# Designing a minibinder against a TetR-like protein

The target was a TetR-like C-terminal domain-containing protein from Bacillaceae.

Target sequence: MEWVDATKTYFEYFESNYLFFSTMLASKAAPSFRRKFLEFLIEAFKDEVDKTKNHSLNADIIVKFAANAYVGVLESWLKEGMPYPPYVMAKEMGILLERIVDAHKFYMRQGFTESPKYFIKMLPKSD

Starting binder sequence: MLRKILTKGIKGLKRMVKRFEKFLEKGDFKDKKEEKFEIRFAEFIYEAAKEFVKEDSDDDDEEEKLFELLEEAFEKFREIRKKRRKKKKD

Here is the predicted structure of the unmutated complex.
Amino acid sequence: MEWVDATKTYFEYFESNYLFFSTMLASKAAPSFRRKFLEFLIEAFKDEVDKTKNHSLNADIIVKFAANAYVGVLESWLKEGMPYPPYVMAKEMGILLERIVDAHKFYMRQGFTESPKYFIKMLPKSD
Amino acid sequence: MLRKILTKGIKGLKRMVKRFEKFLEKGDFKDKKEEKFEIRFAEFIYEAAKEFVKEDSDDDDEEEKLFELLEEAFEKFREIRKKRRKKKKD
């Protein structure tokens, strides 16, 4: 739920300054905005994964995956004229982000190592 | 038309910055991770806005006026941030 609240706050910030950010995304500054936002999110997701005290190659990939998805969804939402309110975006995105981060915790609770051969147990069998 | 959008947008960011200033002045966050993220988010917004003004101003005089407006909006935030960095080095 912490990610849901944080996402709502950030989408509300962008909504409150919509014209500024939507114009920026249509300008020469769009790549710089995307890069800076991505850097911010990567650090945020790293700090969340570091709470588990379990570091792996999978964790690095998960962090980058989540950060890029977040930026992409936000950019699309702004470009489309904010078709859903921030609380809806936060609910759907926050749940997905928690699942992505919690998948790493699930592996560690099953006693898996950082070896790729052990991630086969992660896959749902018939659930 | 772009000048008006940039001016209005920078003024709109001022409300966000005042919220961060209140967090920094109180120094009373739930935990240090929340403070760190709020500061980093404000810094990201500031740097992105700077680049936007730089890349999309066609007139040096308008660019300078917009930079001054942006610096004014973030002035107190940057001063507080600078003081906190000094304390940590001590």

All structures and changes in binding described here were predicted by computer, not measured in the laboratory.

## The helix faces and their charged edges

The first mutant put arginine in place of the binder's Lys36, tyrosine in place of Phe37 and aspartate in place of Glu38. These residues had, respectively, formed a salt bridge with the target's Asp47, rested on its Ala44 and Asp47, and grazed its Tyr13. The modelled interaction was essentially unchanged, and the starting design remained the running best. Arginine preserved the bridge, while tyrosine added a hydrogen bond to the target's Glu48 without evident benefit.

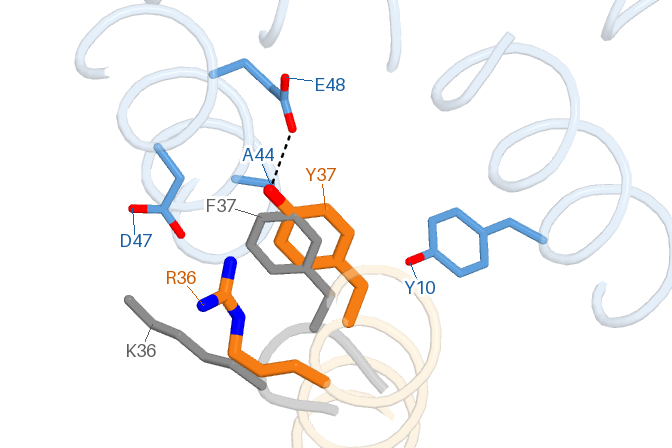
Arginine in place of Lys36 and tyrosine in place of Phe37 near the target's Ala44, Asp47 and Glu48, with old side chains gray, new ones orange and target residues blue. In every panel, a dashed line is a polar contact in that particular model; the description keeps to bonds found in a majority of the models.

Next came leucine in place of Gly9, histidine in place of Arg40 and phenylalanine in place of Ile45. Gly9 had skimmed the target's Asn17 and Phe20, Arg40 had paired with its Glu43 and Asp47, and Ile45 had lain against its Phe14 and Phe21. The mutant fell far behind in the prediction. No reliable pose emerged, though larger side chains at 9 and 45 may have crowded the aromatic surface.

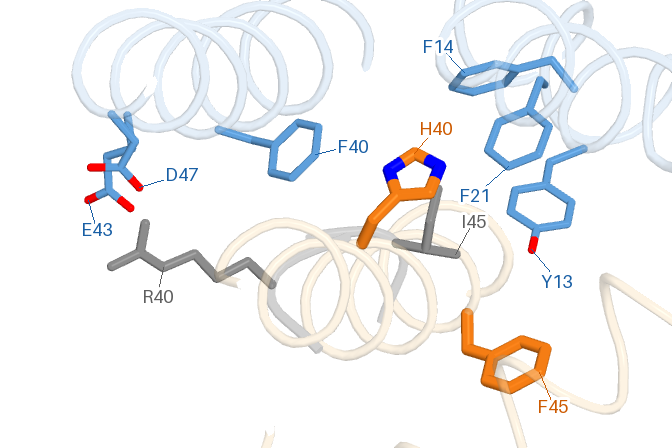
Phenylalanine in place of Ile45 and histidine in place of Arg40, overlaid on the earlier pose beside the target's Phe14, Phe21, Glu43 and Asp47.

Phenylalanine was then tried in place of both Leu6, which brushed the target's Phe20, and Leu13, which met its Asn17, Phe20 and Phe21. The pair was predicted to be harmful. The binder's placement became uncertain, perhaps because rigid rings fitted less well than leucines.

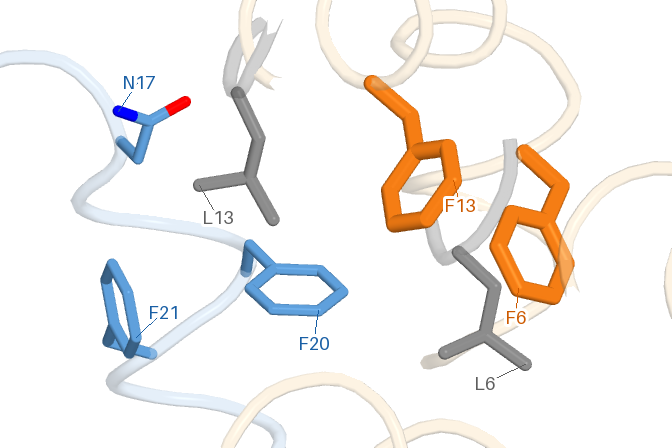
Phenylalanine in place of Leu6 and Leu13, overlaid on the earlier pose near the target's Asn17, Phe20 and Phe21.

Another mutant had leucine in place of Glu47, which lay against the target's Lys36, and isoleucine in place of Ala48, which lightly touched its Met24, Phe33 and Lys36. The modelled interaction became much weaker, with no dependable pose. Lost charge complementarity or excess bulk at 48 could have been responsible.

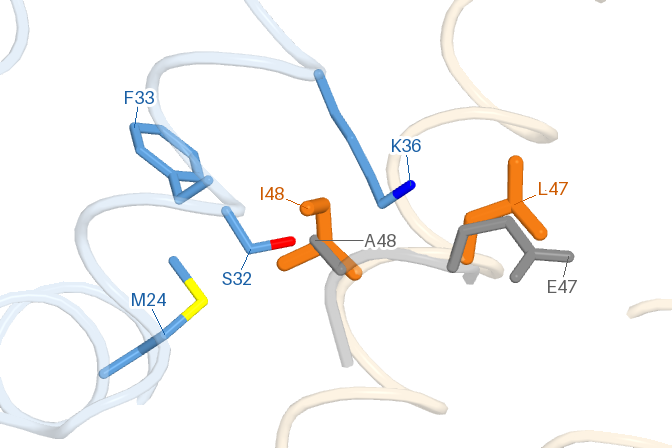
Leucine in place of Glu47 and isoleucine in place of Ala48, near the target's Met24, Phe33 and Lys36.

Asparagine in place of Gly12 was combined with phenylalanine in place of both Glu38 and Ala49. The first two had skirted the target's Asn17 and Tyr13, respectively, while Ala49 sat against its Phe20. The mutations were predicted to destabilize the complex. The pose was unresolved, but a ring may not have fitted the space alanine occupied.

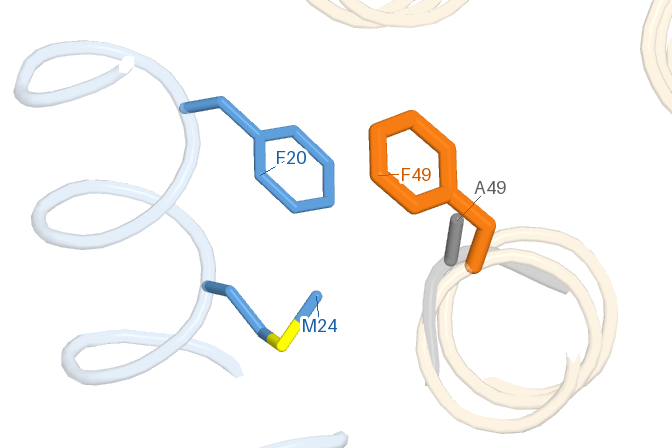
Phenylalanine in place of Ala49, beside the target's Phe20 and Met24.

Glutamate in place of both Arg19 and Lys33 accompanied glutamine in place of Arg40. Arg19 had grazed the target's Tyr13, Lys33 had bridged to its Glu48, and Arg40 to its Glu43 and Asp47. This mutant came out far behind in the prediction and lacked a trustworthy pose. Making the binder so much more negative plausibly suited this acidic stretch poorly.

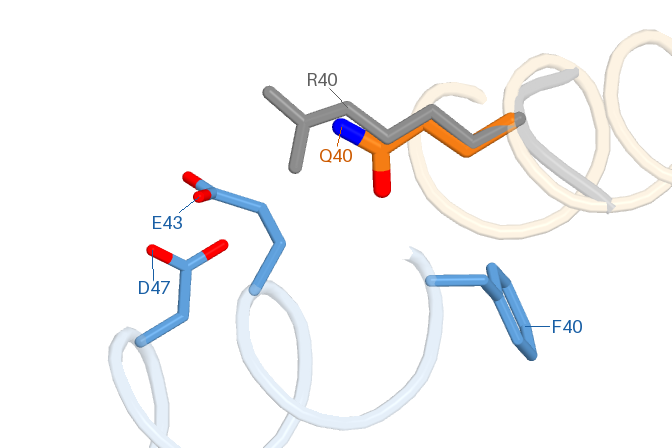
Glutamine in place of Arg40, near the target's Phe40, Glu43 and Asp47.

Asparagine in place of Lys33 and glutamine in place of Glu47 neutralized the residues facing the target's Glu48 and Lys36, respectively. The modelled interaction weakened. With no firm pose to inspect, lost electrostatic attraction was only a possible explanation.

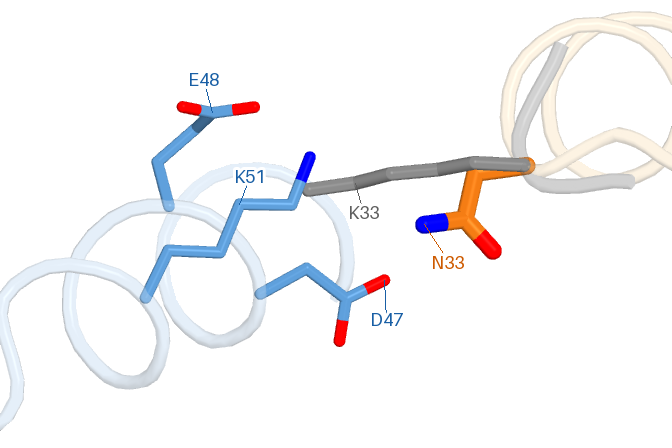
Asparagine in place of Lys33, near the target's Asp47, Glu48 and Lys51.

Serine in place of Leu6 and glycine in place of Phe37 trimmed side chains that had brushed the target's Phe20 and covered its Ala44 and Asp47. The pair was predicted to be harmless, though the running best was retained. Serine made no lasting contact and glycine very little, as packing shifted elsewhere. Neither original side chain appeared essential.

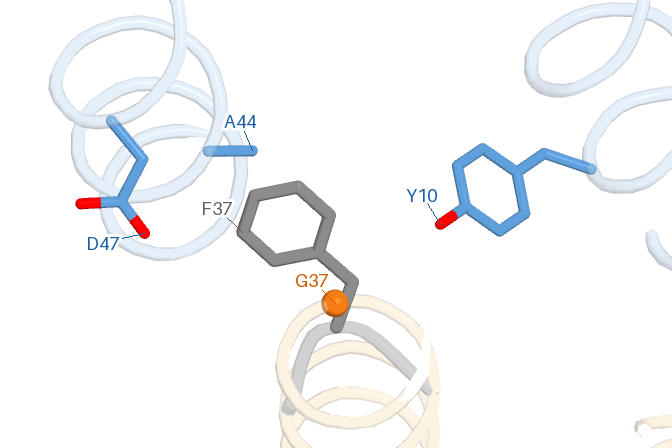
Glycine in place of Phe37, near the target's Tyr10, Ala44 and Asp47.

Histidine in place of Phe37, over the target's Ala44 and Asp47, was paired with tryptophan in place of Phe41, which nestled among its Tyr10, Tyr13, Phe14 and Phe40. The mutant drew level in the prediction and was not kept. Histidine still reached the target's Ala44, and tryptophan kept the aromatic contacts except Phe14, suggesting room for a larger ring.

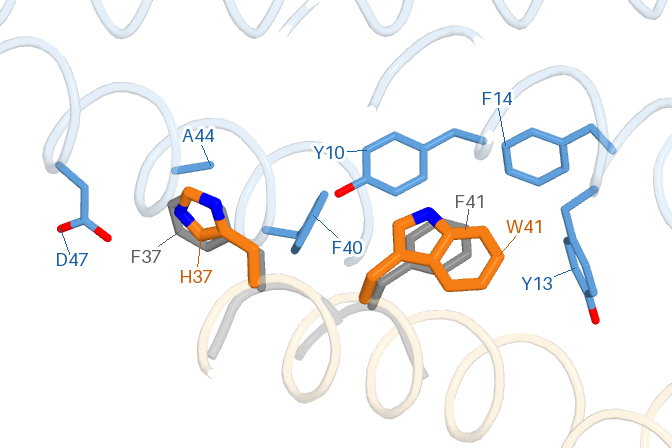
Histidine in place of Phe37 and tryptophan in place of Phe41, among the target's Tyr10, Tyr13, Phe14, Phe40 and Ala44.

## The loop at the target's Ser27 and Lys28

Leucine in place of Glu55 and asparagine in place of Asp56 altered the end of the binder's second helix. Glu55 had only skimmed the target's Lys28 and Ala29, while Asp56 hydrogen-bonded to its Ser27. The modelled interaction grew stronger, and this mutant became the running best. Leucine settled against the target's Lys28 and Ala29, asparagine touched the loop lightly, and the binder's Gly9 gained a backbone hydrogen bond to the target's Asn17. Nonpolar packing on alanine and the lysine's hydrocarbon stem probably helped, although neither mutation was tested alone.

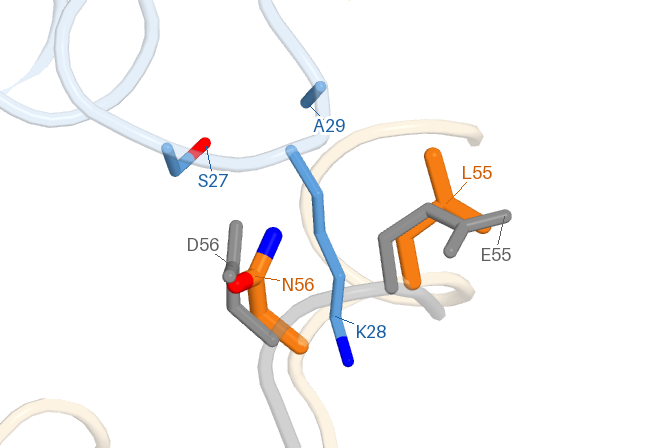
Leucine in place of Glu55 and asparagine in place of Asp56, beside the target's Ser27, Lys28 and Ala29.

## The aromatic patch and the acidic rim

On this new background came glutamate in place of Lys33, now near the target's Lys51, and methionine in place of Glu34, which had no stable contact. The pair was predicted to be harmful. Glutamate reached the target's Lys51 but also approached its Asp47, and methionine touched its Met1. Repulsion between the acids may have contributed, as may the loss of Gly9's hydrogen bond.

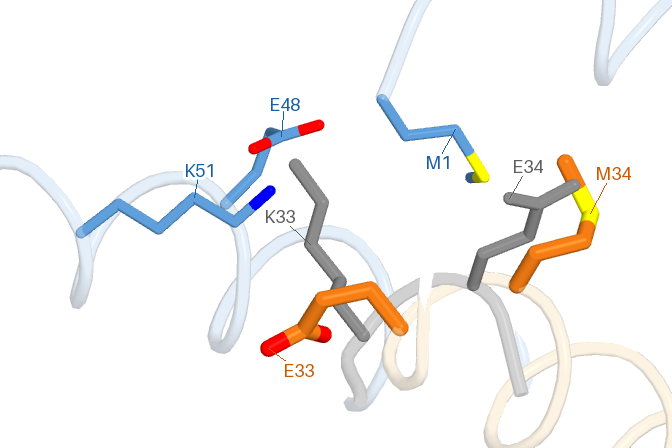
Glutamate in place of Lys33 and methionine in place of Glu34, with the target's Met1, Glu48 and Lys51.

Methionine in place of Arg19 and tyrosine in place of the binder's Phe20 changed residues that lay against the target's Tyr13, with Arg19 also bridging to its Glu12. The mutant came out behind in the prediction. Neither replacement held a contact and the binder's Gly9 and Leu13 lost theirs, suggesting that the first helix had loosened.

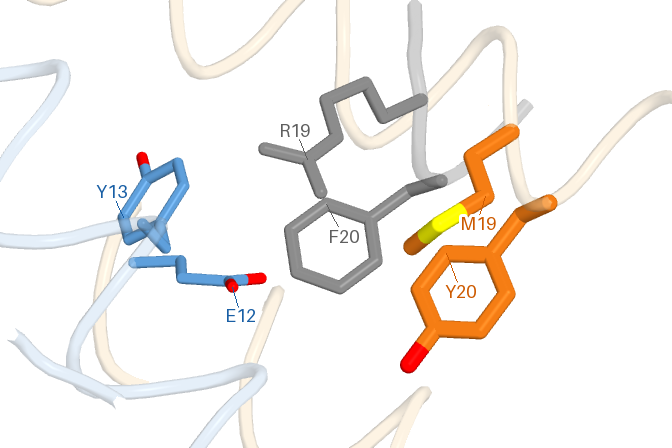
Methionine in place of Arg19 and tyrosine in place of Phe20, near the target's Glu12 and Tyr13.

The next mutant carried phenylalanine in place of Leu13, which rested on the target's Phe20 and Phe21, and leucine in place of Ile45, which rested on its Phe14 and Phe21. The mutations were predicted to destabilize the complex severely. The new ring missed the target's Phe21, leucine traded its Phe14 for Tyr13, and polar contacts from Gly9 and Arg40 were lost. This patch apparently demanded shape as well as hydrophobicity.

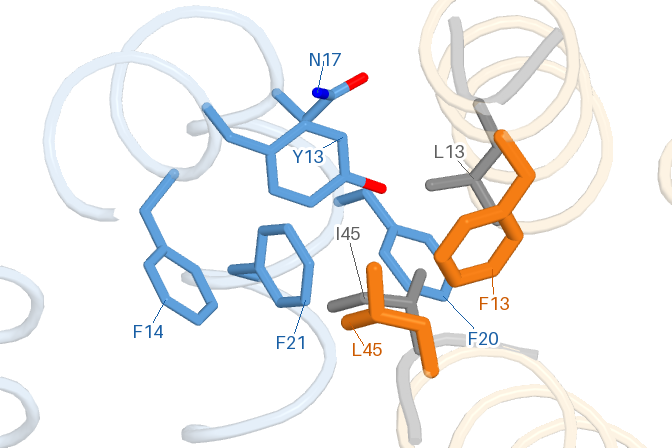
Phenylalanine in place of Leu13 and leucine in place of Ile45, against the target's Tyr13, Phe14, Phe20 and Phe21.

Leucine in place of Phe37, asparagine in place of Arg40 and glutamate in place of Lys65 followed. Phe37 had touched the target's Ala44, Arg40 had lain on its Phe40 while bridging to Glu43 and Asp47, and Lys65 had no regular partner. The mutant came out ahead in the prediction and became the running best. Leucine reached the target's Trp3 and Phe40, asparagine stayed on that Phe40, and Glu65 remained clear of the target. The binder's Lys36 took over the bridge to the target's Glu43. New hydrophobic packing may explain the gain, and Arg40's charge proved dispensable here, so its loss alone was unlikely to explain the earlier setbacks.

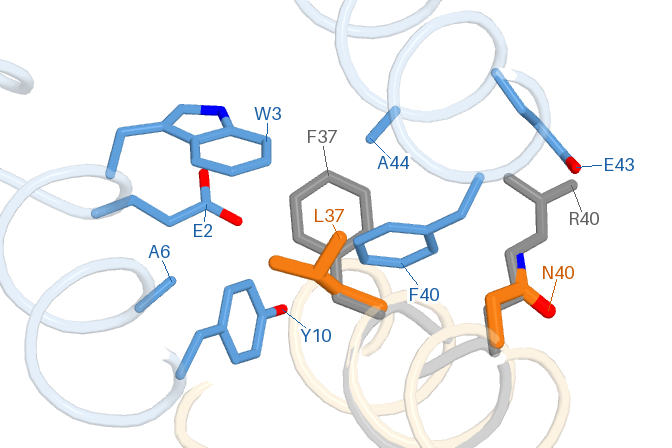
Leucine in place of Phe37 and asparagine in place of Arg40, near the target's Trp3, Phe40, Glu43 and Ala44.

## The loop and the flanks of the helices

Asparagine in place of Glu38, which had no persistent contact, was paired with glutamate in place of Asn56, now hydrogen-bonded to the target's Ser27. The pair was predicted to be helpful and joined the running best. Asn38 made no lasting contact, but Glu56 lay along the target's Ser27 and Lys28 and hydrogen-bonded to the latter's backbone. The binder's Phe52 also met that serine. Glutamate's longer reach was the likelier cause, although it was not isolated.

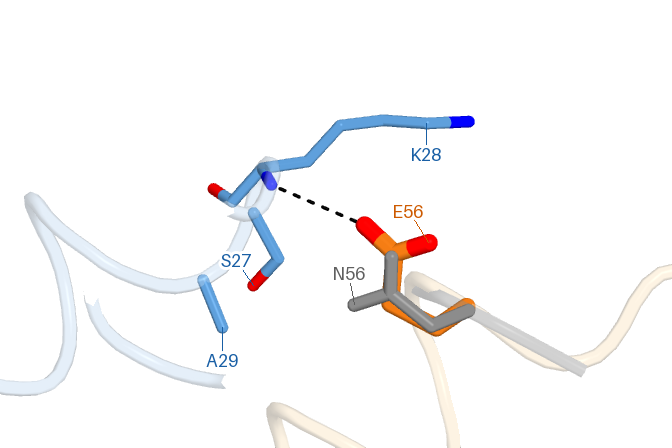
Glutamate in place of Asn56, beside the target's Ser27, Lys28 and Ala29.

Arginine in place of Gly12, at the edge of the target's Asn17, came with isoleucine in place of Phe44, which sat among its Phe14, Phe33, Lys36, Phe37 and Phe40. The modelled interaction got weaker. Arginine gained a hydrogen bond to the target's Ser16 backbone, but isoleucine fell short of its Phe14 and Phe33, and the bridge to its Glu43 disappeared. The smaller side chain probably underfilled the pocket.

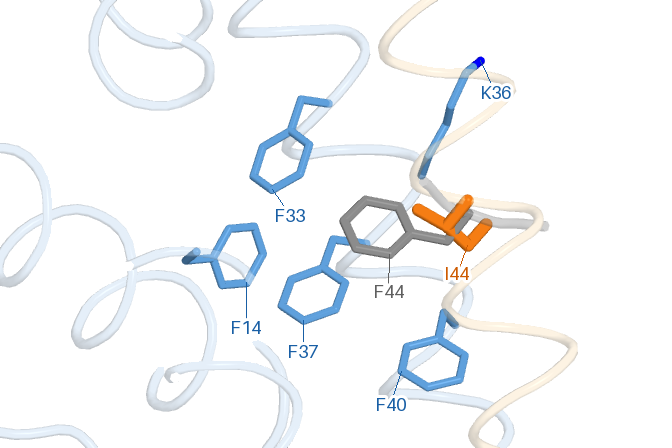
Isoleucine in place of Phe44, among the target's Phe14, Phe33, Lys36, Phe37 and Phe40.

Aspartate in place of Glu51, which leaned on the target's Ser32, was tested with glutamate in place of Asp60, away from the interface. The prediction showed no appreciable change, and the running best stood. Aspartate added a hydrogen bond to the target's Ser32 and a salt bridge to its Lys36, perhaps too exposed to water to matter.

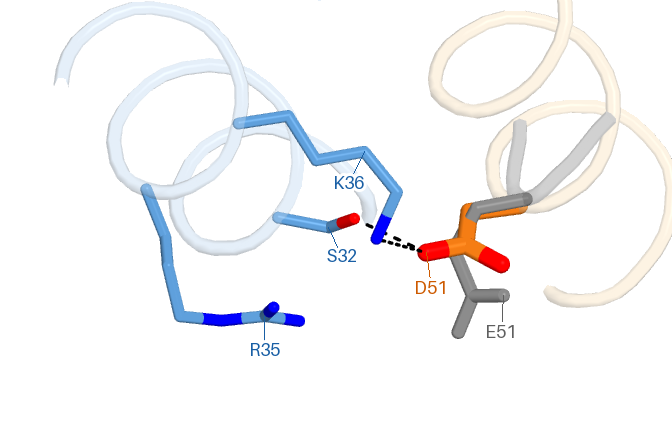
Aspartate in place of Glu51, near the target's Ser32, Arg35 and Lys36.

Phenylalanine in place of Met16 and lysine in place of Arg19 changed residues that both rested on the target's Tyr13. The mutant fell behind in the prediction. The ring kept that contact, but lysine did not, and Gly9 lost its hydrogen bond. Arginine's flat guanidinium group may have suited the tyrosine better.

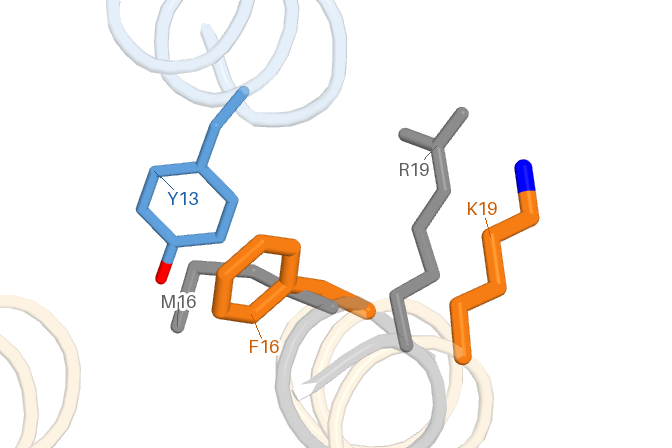
Phenylalanine in place of Met16 and lysine in place of Arg19, beside the target's Tyr13.

Phenylalanine in place of Lys32 and methionine in place of Glu34, neither previously in stable contact, accompanied aspartate in place of Glu51, beside the target's Ser32. The modelled interaction became far weaker. Aspartate repeated its earlier bonds, methionine touched the target's Ala6, phenylalanine found no partner, and the binder's Lys36 lost its bridge to the target's Glu43. Since Asp51 had been tolerated before, suspicion fell on the hydrophobic mutations, though the contacts did not explain so large a drop.

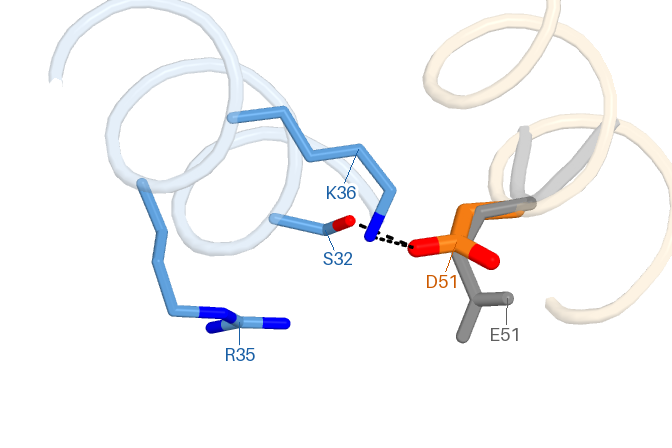
Aspartate in place of Glu51 in this triple mutant, with the target's Ser32, Arg35 and Lys36.

## The interface as a whole

The best design carried Leu37, Asn38, Asn40, Leu55, Glu56 and Glu65. It came out far ahead of the start in the prediction, with a confidently modelled interface.

Final binder sequence: MLRKILTKGIKGLKRMVKRFEKFLEKGDFKDKKEEKLNINFAEFIYEAAKEFVKLESDDDDEEEELFELLEEAFEKFREIRKKRRKKKKD

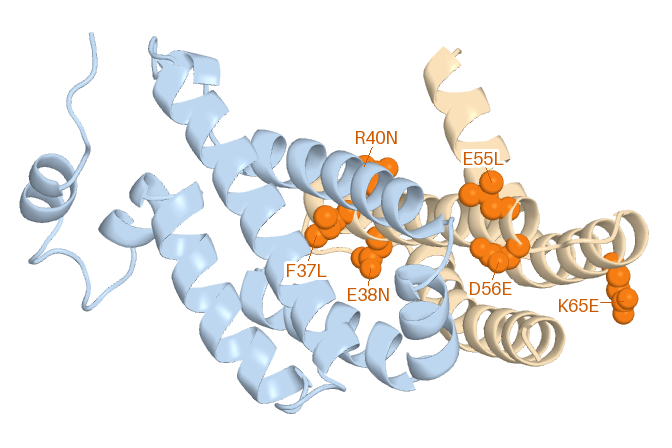
The final complex, with the target pale blue, the binder pale orange and side chains differing from the start as orange spheres.

The predictions favored a closely fitted hydrophobic core, though combined mutations left individual contributions uncertain. The binder needed rings at 41 and 44 for the target's aromatic cluster around Phe14 and Phe40, and did best with Leu13 and Ile45 against the target's Phe21. Its Phe52 covered the target's Phe20 and Met24, while its Met16, Arg19 and Phe20 surrounded the target's Tyr13.

At the edges, the predictions favored leucine at binder positions 37 and 55, and glutamate at 56 to reach the target's loop backbone. They also favored keeping the binder's Lys33 and Lys36 opposite the target's acids, and its Glu47 beside the target's Lys36. The changes to avoid were those seen only in mutants predicted to be weaker: enlarging the binder's small residues at 9, 12, 48 and 49, reshaping its aliphatic core, reversing the charge at 33, and placing hydrophobic side chains at 32 or 34.